Biochemist: A phenylalanine flanked by a leucine and glutamates marks this site on hydrogenase 3 maturation endopeptidase HyCI from Caminibacter mediatlanticus.

The target is: MKKALLVVGNPLKGDDSVAIKLGEMIEKLEGWRVFFGNDTPEDEVFKLKKYSPDLVVVADAVIGIEGAEFLSLQKDANYLYSTHNIPLYLIIEFIKEFCDNVLFLGIGVDEKNLGKITFEISNKALNSLNEAFNKLNDSF

The starting minibinder, of 86 residues, is: NPREEVEEEKKDNEEFLKKVYEKIVKLIEKILEKHRQSKGNTDEEDNQAFALIEEAIRIYRRMKIAFPEFNKLAEEEAEEEEEEEQ

Structure prediction before any mutation:
């Protein structure tokens, strides 16, 4: 089974780096190939397609949850059309054209720490990061 | 079989890009329909609708550039240089 992890975020903007840190931890494991999408995840779609994974997990920071959760973006997609979250929805829809198993992993963060220029993440994001790591290491 | 594999991948990538383009068109149509049904379209509401459409188009264009089919000019230039050295 080929497993791919696409991580989205900005390594210089506090809690917006949480998924990137997940990718750095996961890439040390066997059985996962990590694609660092950063703030332009669309650049990784060709590489993902060429890799031809059996499972793609897309990970990103999310406001309003504790810990890490696999979320259904399809129920929330209609609300995303009216917001600035169009990039993530489109990337997932593009990946679904070549991969039948696409999951979104939301990693809970502190909204107050999303816009700060820092390498540090909040305690909330750190706890969520560890939960996300455990979910990927234990469940697949 | 390397040339045959490249041609098959090229055709598969072209079909993928066509399907993705259709998804983008459908999304733009939904944005335009929702905007048309809104009452009290202000300059801000118009700008928001245009910004959503521009974002979708930018994402599609940037994704396409990563595909080898859009780098044909660079590939053709490299092939021409190899032929000239012979």
């Amino acid at each position: 089974m080929k497993k791919a992890l696409l991580v989205v975020g900005n390594p210089l903007k506090g809690d917006d780096s949480v998924a990137i840190k997940l990718g750095e931890m996961i890439e040390k494991l066997e059985g996962w190939r990590v694609f660092f999408g950063n703030d332009t995840p669309e650049d990784e779609v060709f590489k993902l397609k060429k890799y031809s994974p059996d499972l793609v997990v897309v990970a990103d920071a999310v406001i309003g949850i504790e810990g890490a959760e696999f979320l259904s973006l399809q129920k929330d997609a209609n609300y995303l059309y009216s917001t600035h979250n169009i990039p993530l929805y489109l990337i997932i829809e593009f990946i679904k054209e070549f991969c039948d198993n696409v999951l979104f992993l939301g990693i809970g963060v502190d909204e107050k720490n999303l816009g700060k220029i820092t390498f540090e993440i909040s305690n909330k994001a750190l706890n969520s990061l560890n939960e996300a790591f455990n979910k990927l290491n234990d469940s697949f | 079989n390397p040339r045959e594999e490249v041609e098959e991948e090229k055709k598969d990538n072209e079909e993928f890009l066509k399907k993705v383009y259709e998804k983008i068109v459908k999304l733009i149509e939904k944005i335009l329909e929702k905007h048309r049904q809104s009452k009290g379209n202000t300059d801000e509401e118009d700008n928001q609708a245009f910004a959503l459409i521009e974002e979708a188009i930018r994402i599609y264009r940037r994704m396409k550039i990563a595909f080898p089919e859009f780098n044909k000019l660079a590939e053709e230039e490299a092939e021409e240089e190899e032929e000239e050295e012979q």

Structural biologist: That is target Phe94, which meets both binder helices. Every structure and binding outcome here is computed, not measured.

Biochemist: What does R62K do in binder helix 2?

Structural biologist: Arg62 lies against target Thr40 and forms salt bridges with Glu42 and Asp43. The variant is a poorer predicted binder. It has no reliable pose, so the cost of lysine, which keeps the charge, is unexplained.

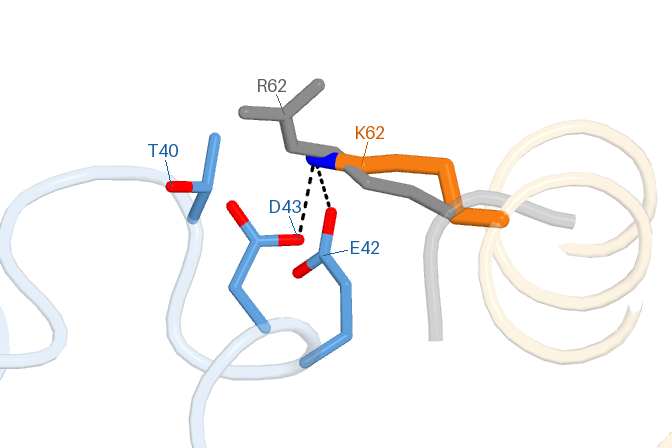
R62K beside target Thr40, Glu42 and Asp43, with the old side chain gray, the new one orange and target residues blue. Each close-up shows one of several predicted models, with close polar atoms joined by dashes; the text follows the consensus of the predictions, so the two can differ.

Biochemist: And R62I, facing the same acidic pair?

Structural biologist: That gives a far poorer predicted binder, again without a dependable pose. Isoleucine cannot form salt bridges, which probably accounts for some of the loss.

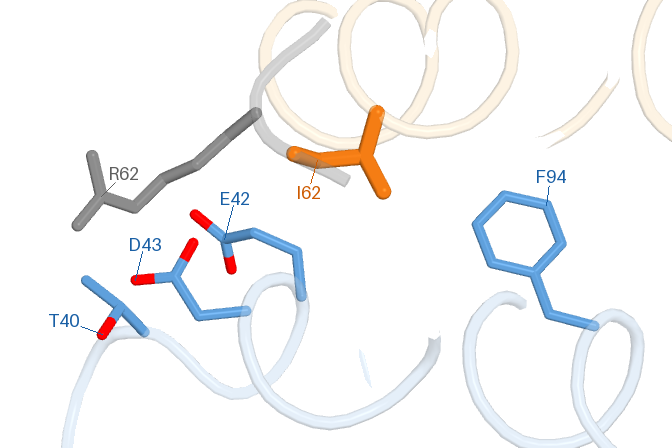
R62I with target Thr40, Glu42, Asp43 and Phe94.

Biochemist: What about A56M+R62L?

Structural biologist: Besides replacing that arginine, it changes Ala56 in helix 2, which only grazes target Leu90. This is a much poorer predicted binder, with no trustworthy placement. The lost charge is a plausible cause, but methionine's effect cannot be separated.

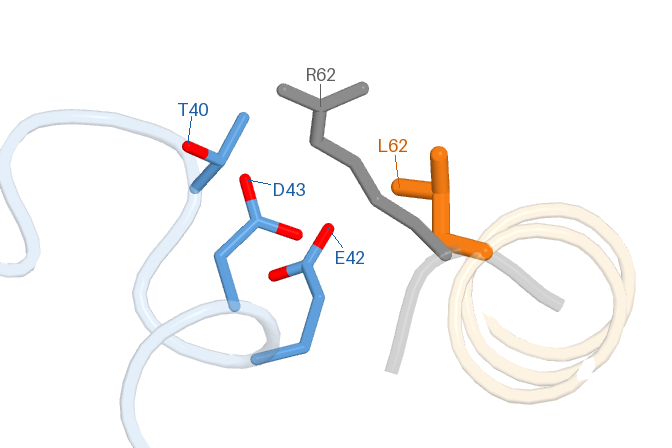
R62L with target Thr40, Glu42 and Asp43.

Biochemist: How does E55Q fare?

Structural biologist: Glu55, in helix 2, rests on target Pro87. The design is a better predicted binder and becomes the current lead. Gln55 touches target Asn85 and Pro87 and hydrogen-bonds to the backbone of Asn85 and Ile86. Its amide can donate hydrogen bonds where a carboxylate cannot, which likely suits this loop. Elsewhere, target Phe46 gains binder Asn13 and Phe16 as neighbours and loses Pro68.

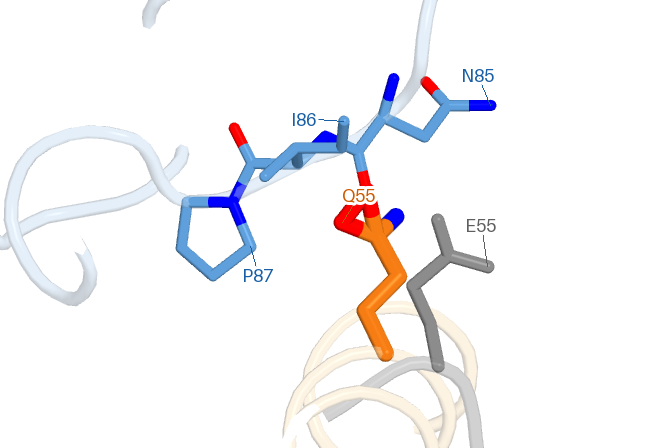
E55Q with target Asn85, Ile86 and Pro87.

Biochemist: Suppose we add F16L+L52E.

Structural biologist: Phe16, in helix 1, nestles among target Val45, Phe46, Lys49, Phe94, Glu97 and Phe98, while Leu52, in helix 2, now has no lasting contact. The pair makes a far poorer predicted binder that cannot be placed reliably. Leucine may underfill the aromatic pocket, though the new charge at 52 could also hurt.

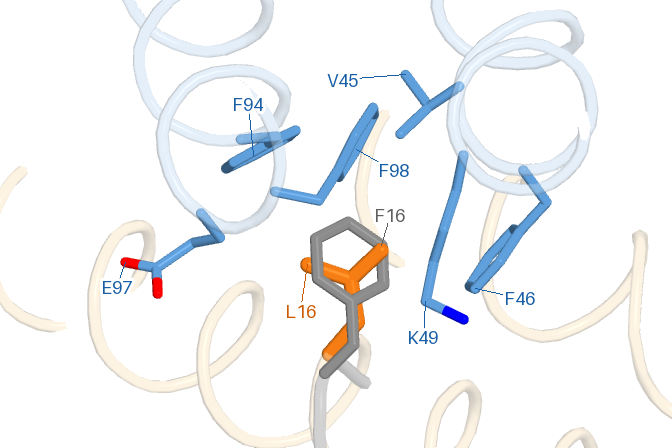
F16L with target Val45, Phe46, Lys49, Phe94, Glu97 and Phe98.

Biochemist: What happens with L27F?

Structural biologist: Leu27, in helix 1, contacts target Leu90. Phenylalanine yields a better predicted binder and joins Gln55 in the current lead. The ring keeps Leu90 and also reaches Pro87, probably covering more nonpolar surface.

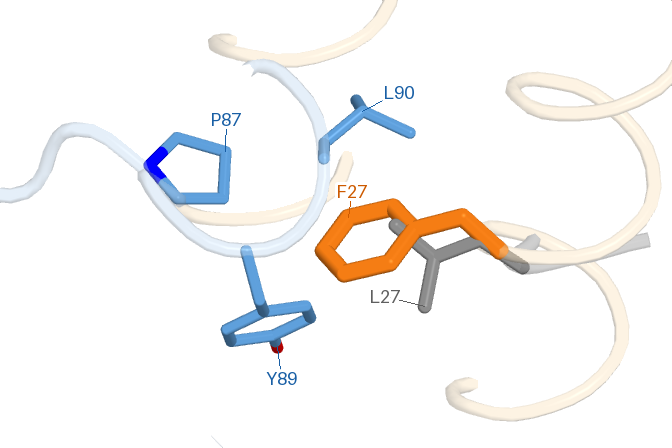
L27F with target Pro87, Tyr89 and Leu90.

Biochemist: And L52Q?

Structural biologist: Leu52 touches target Tyr81 and Ile86 in the starting design, but nothing consistently in the current lead. The result is a poorer predicted binder. Gln52 finds no regular partner either, so the contacts do not explain it.

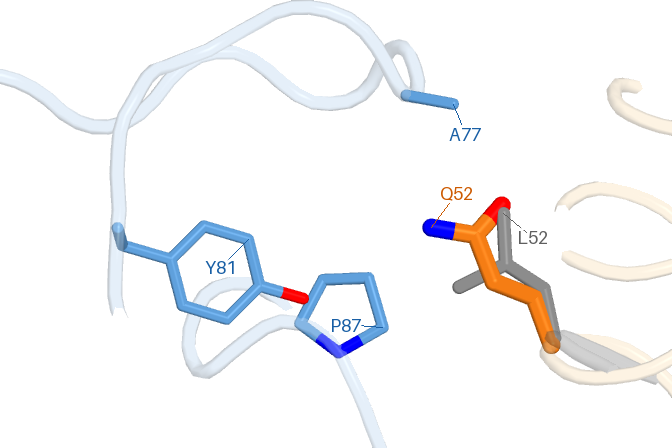
L52Q with target Ala77, Tyr81 and Pro87.

Biochemist: What does K23T change?

Structural biologist: Lys23, in helix 1, lies on target Phe94 and pairs with Glu93 and Glu97. Predicted binding is about the same, and lysine stays. Thr23 retains only the Phe94 contact, suggesting that those salt bridges add little overall.

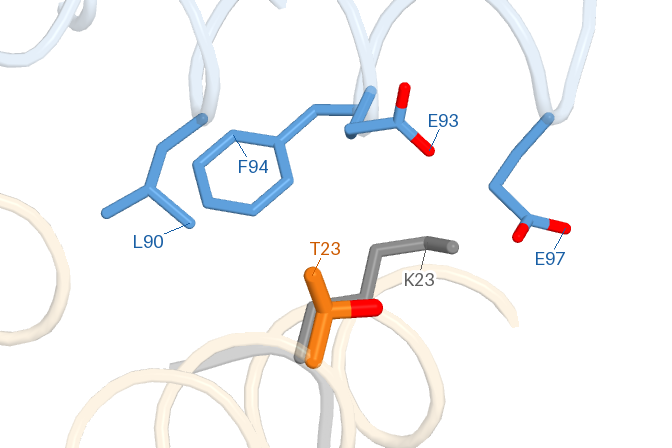
K23T with target Leu90, Glu93, Phe94 and Glu97.

Biochemist: How about R58K+F67V?

Structural biologist: Both sit in helix 2, where Arg58 has no persistent target partner and Phe67 leans on target Phe46. Together they give a better predicted binder, and both enter the current lead. Lys58 also lacks a steady partner, and Val67 still meets Phe46. The smaller side chain may fit more comfortably, but this design alone cannot assign credit.

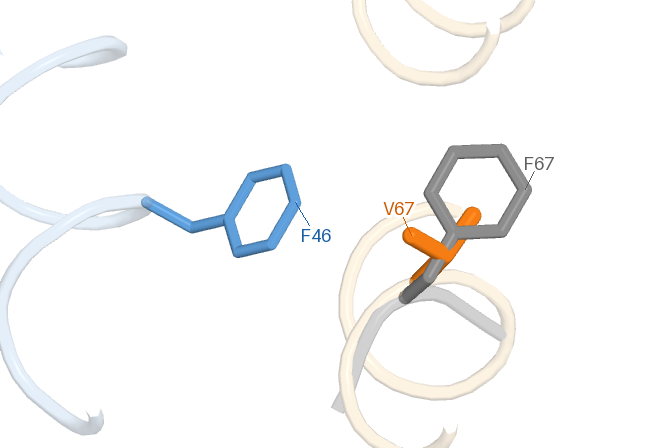
F67V with target Phe46.

Biochemist: What comes of K23Y+F27R?

Structural biologist: Lys23 contacts target Glu93, Phe94 and Glu97, and Phe27 now covers Pro87, Tyr89 and Leu90. This one is a much poorer predicted binder, lacking a credible pose. Arginine may suit that nonpolar patch badly, or tyrosine may crowd its neighbours.

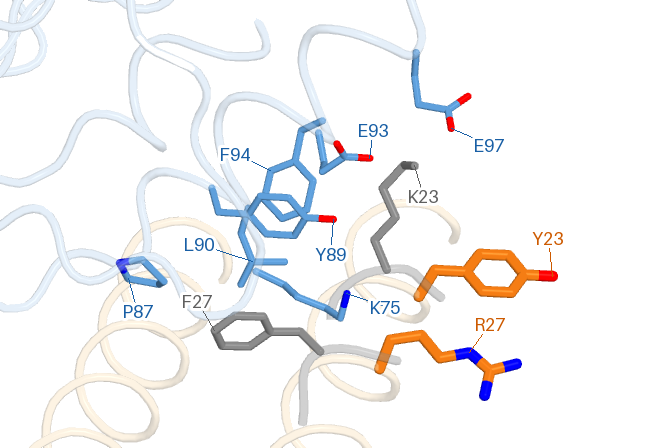
K23Y+F27R laid onto the earlier design's pose, with target Lys75, Pro87, Tyr89, Leu90, Glu93, Phe94 and Glu97.

Biochemist: And V67F, restoring the ring?

Structural biologist: Val67 sits against target Phe46, and the reversal is a poorer predicted binder. Phe67 touches the same residue, but binder Gln55 loses its hydrogen bond to the target's Asn85 backbone. Since Lys58 remains, this supports valine itself, perhaps because the bulkier ring shifts how the helix sits.

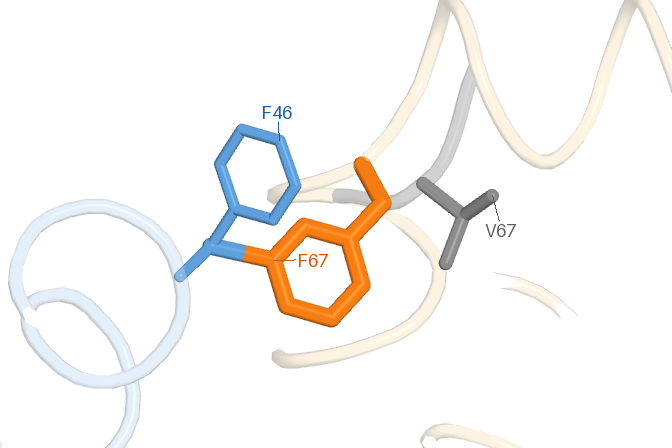
V67F with target Phe46.

Biochemist: What of N13L+Q55Y?

Structural biologist: Asn13, in helix 1, touches target Phe46 and hydrogen-bonds to Lys49, while Gln55 engages the backbone of target Asn85 and Ile86. The outcome is a far poorer predicted binder with no convincing placement. Losing the amides' hydrogen bonds may be responsible, though neither substitution is isolated.

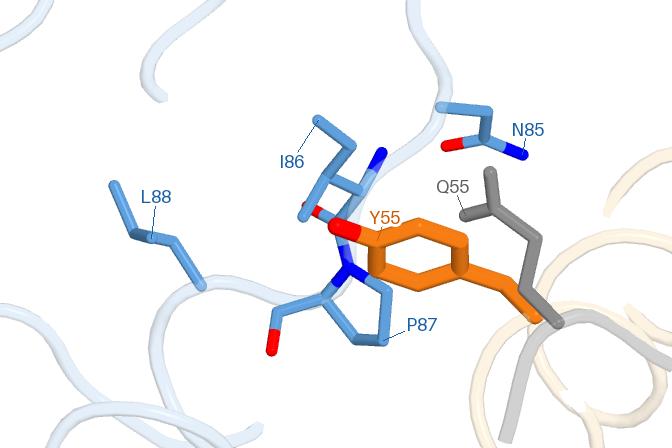
Q55Y laid onto the earlier design's pose, with target Asn85, Ile86, Pro87 and Leu88.

Biochemist: How does K30R compare?

Structural biologist: Lys30, in helix 1, lies against target Lys75, a like charge. Predicted binding is essentially unchanged, so the current lead stands. Arg30 preserves both the contact and the charge, which may be why, although binder Gln55 loses its hydrogen bond to target Asn85.

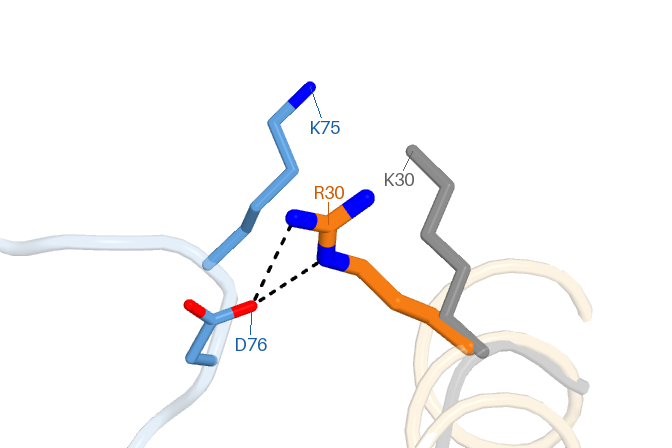
K30R with target Lys75 and Asp76.

Biochemist: And F70Y?

Structural biologist: Phe70, in helix 2, rests against target Phe46 and Lys47. Tyrosine makes a comparable predicted binder and is not adopted. It keeps both contacts, so the hydroxyl seems to matter little.

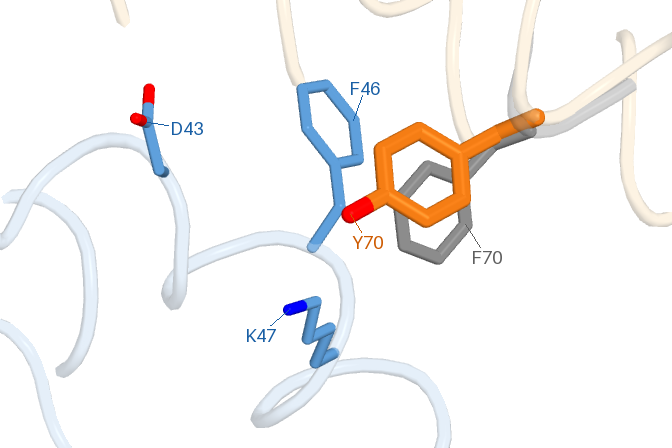
F70Y with target Asp43, Phe46 and Lys47.

Biochemist: What does K30E do?

Structural biologist: It reverses the charge of the binder lysine beside target Lys75. The prediction stays about level, and Lys30 remains. Glu30 does form a salt bridge with Lys75, but water may screen charges here enough that their sign hardly matters.

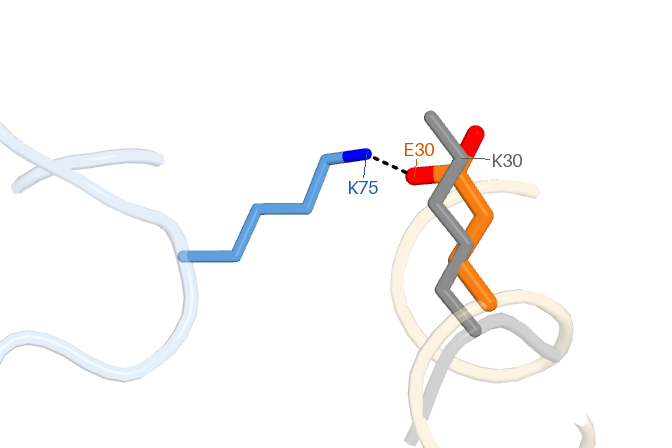
K30E with target Lys75.

Biochemist: What about R62K on the current lead?

Structural biologist: Arg62 still touches target Thr40 and pairs with Glu42 and Asp43. This time the variant is a similar predicted binder, and arginine stays. Lys62 keeps both salt bridges but leaves Thr40, while binder Gln55 loses its hydrogen bond to target Asn85 and binder Met63 parts from Glu42. The intervening substitutions may help the interface tolerate lysine.

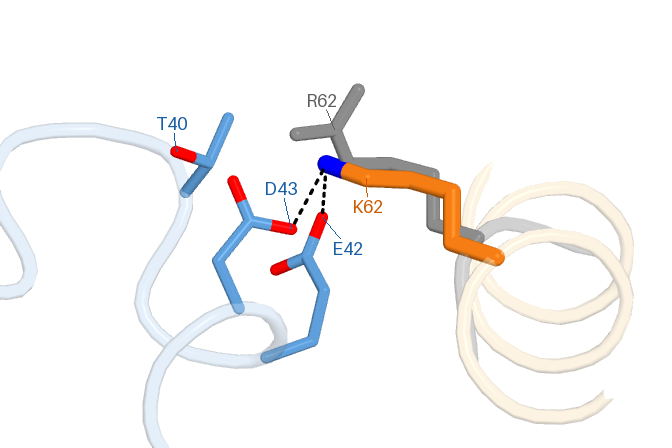
R62K with target Thr40, Glu42 and Asp43.

Biochemist: Which design is best overall?

Structural biologist: The one carrying L27F+E55Q+R58K+F67V, a far better predicted binder than the start, with a confidently modelled interface.

Its sequence is: NPREEVEEEKKDNEEFLKKVYEKIVKFIEKILEKHRQSKGNTDEEDNQAFALIEQAIKIYRRMKIAVPEFNKLAEEEAEEEEEEEQ

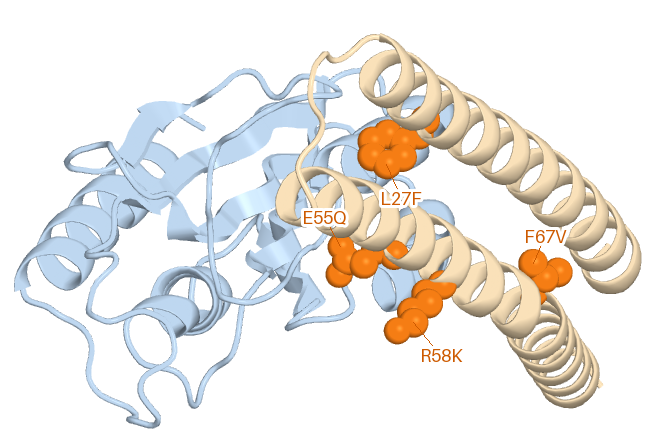
The whole final complex, with the target pale blue, the binder pale orange and side chains that differ from the start as orange spheres.

Biochemist: So what does this target want from a binder?

Structural biologist: The predictions favor a nonpolar core with polar partners around it. Binder Phe16 and Met63 span target Phe46 and Phe94, with Val20, Ile24 and Ile59 also meeting Phe94. Single substitutions support phenylalanine at binder position 27 over target Pro87 and Leu90, glutamine at 55 for the loop backbone, and compact valine at 67 beside Phe46. Position 62 favors a positive charge for target Glu42 and Asp43, most dependably arginine.

The predictions argue against nonpolar residues at 62 and polar ones at 52. Shrinking Phe16, putting charge at 27 or replacing the amides at 13 and 55 also looks risky, though that evidence comes from paired substitutions. Salt bridges deserve individual scrutiny, since removing them at 23 or adding one at 30 scarcely moves predicted binding.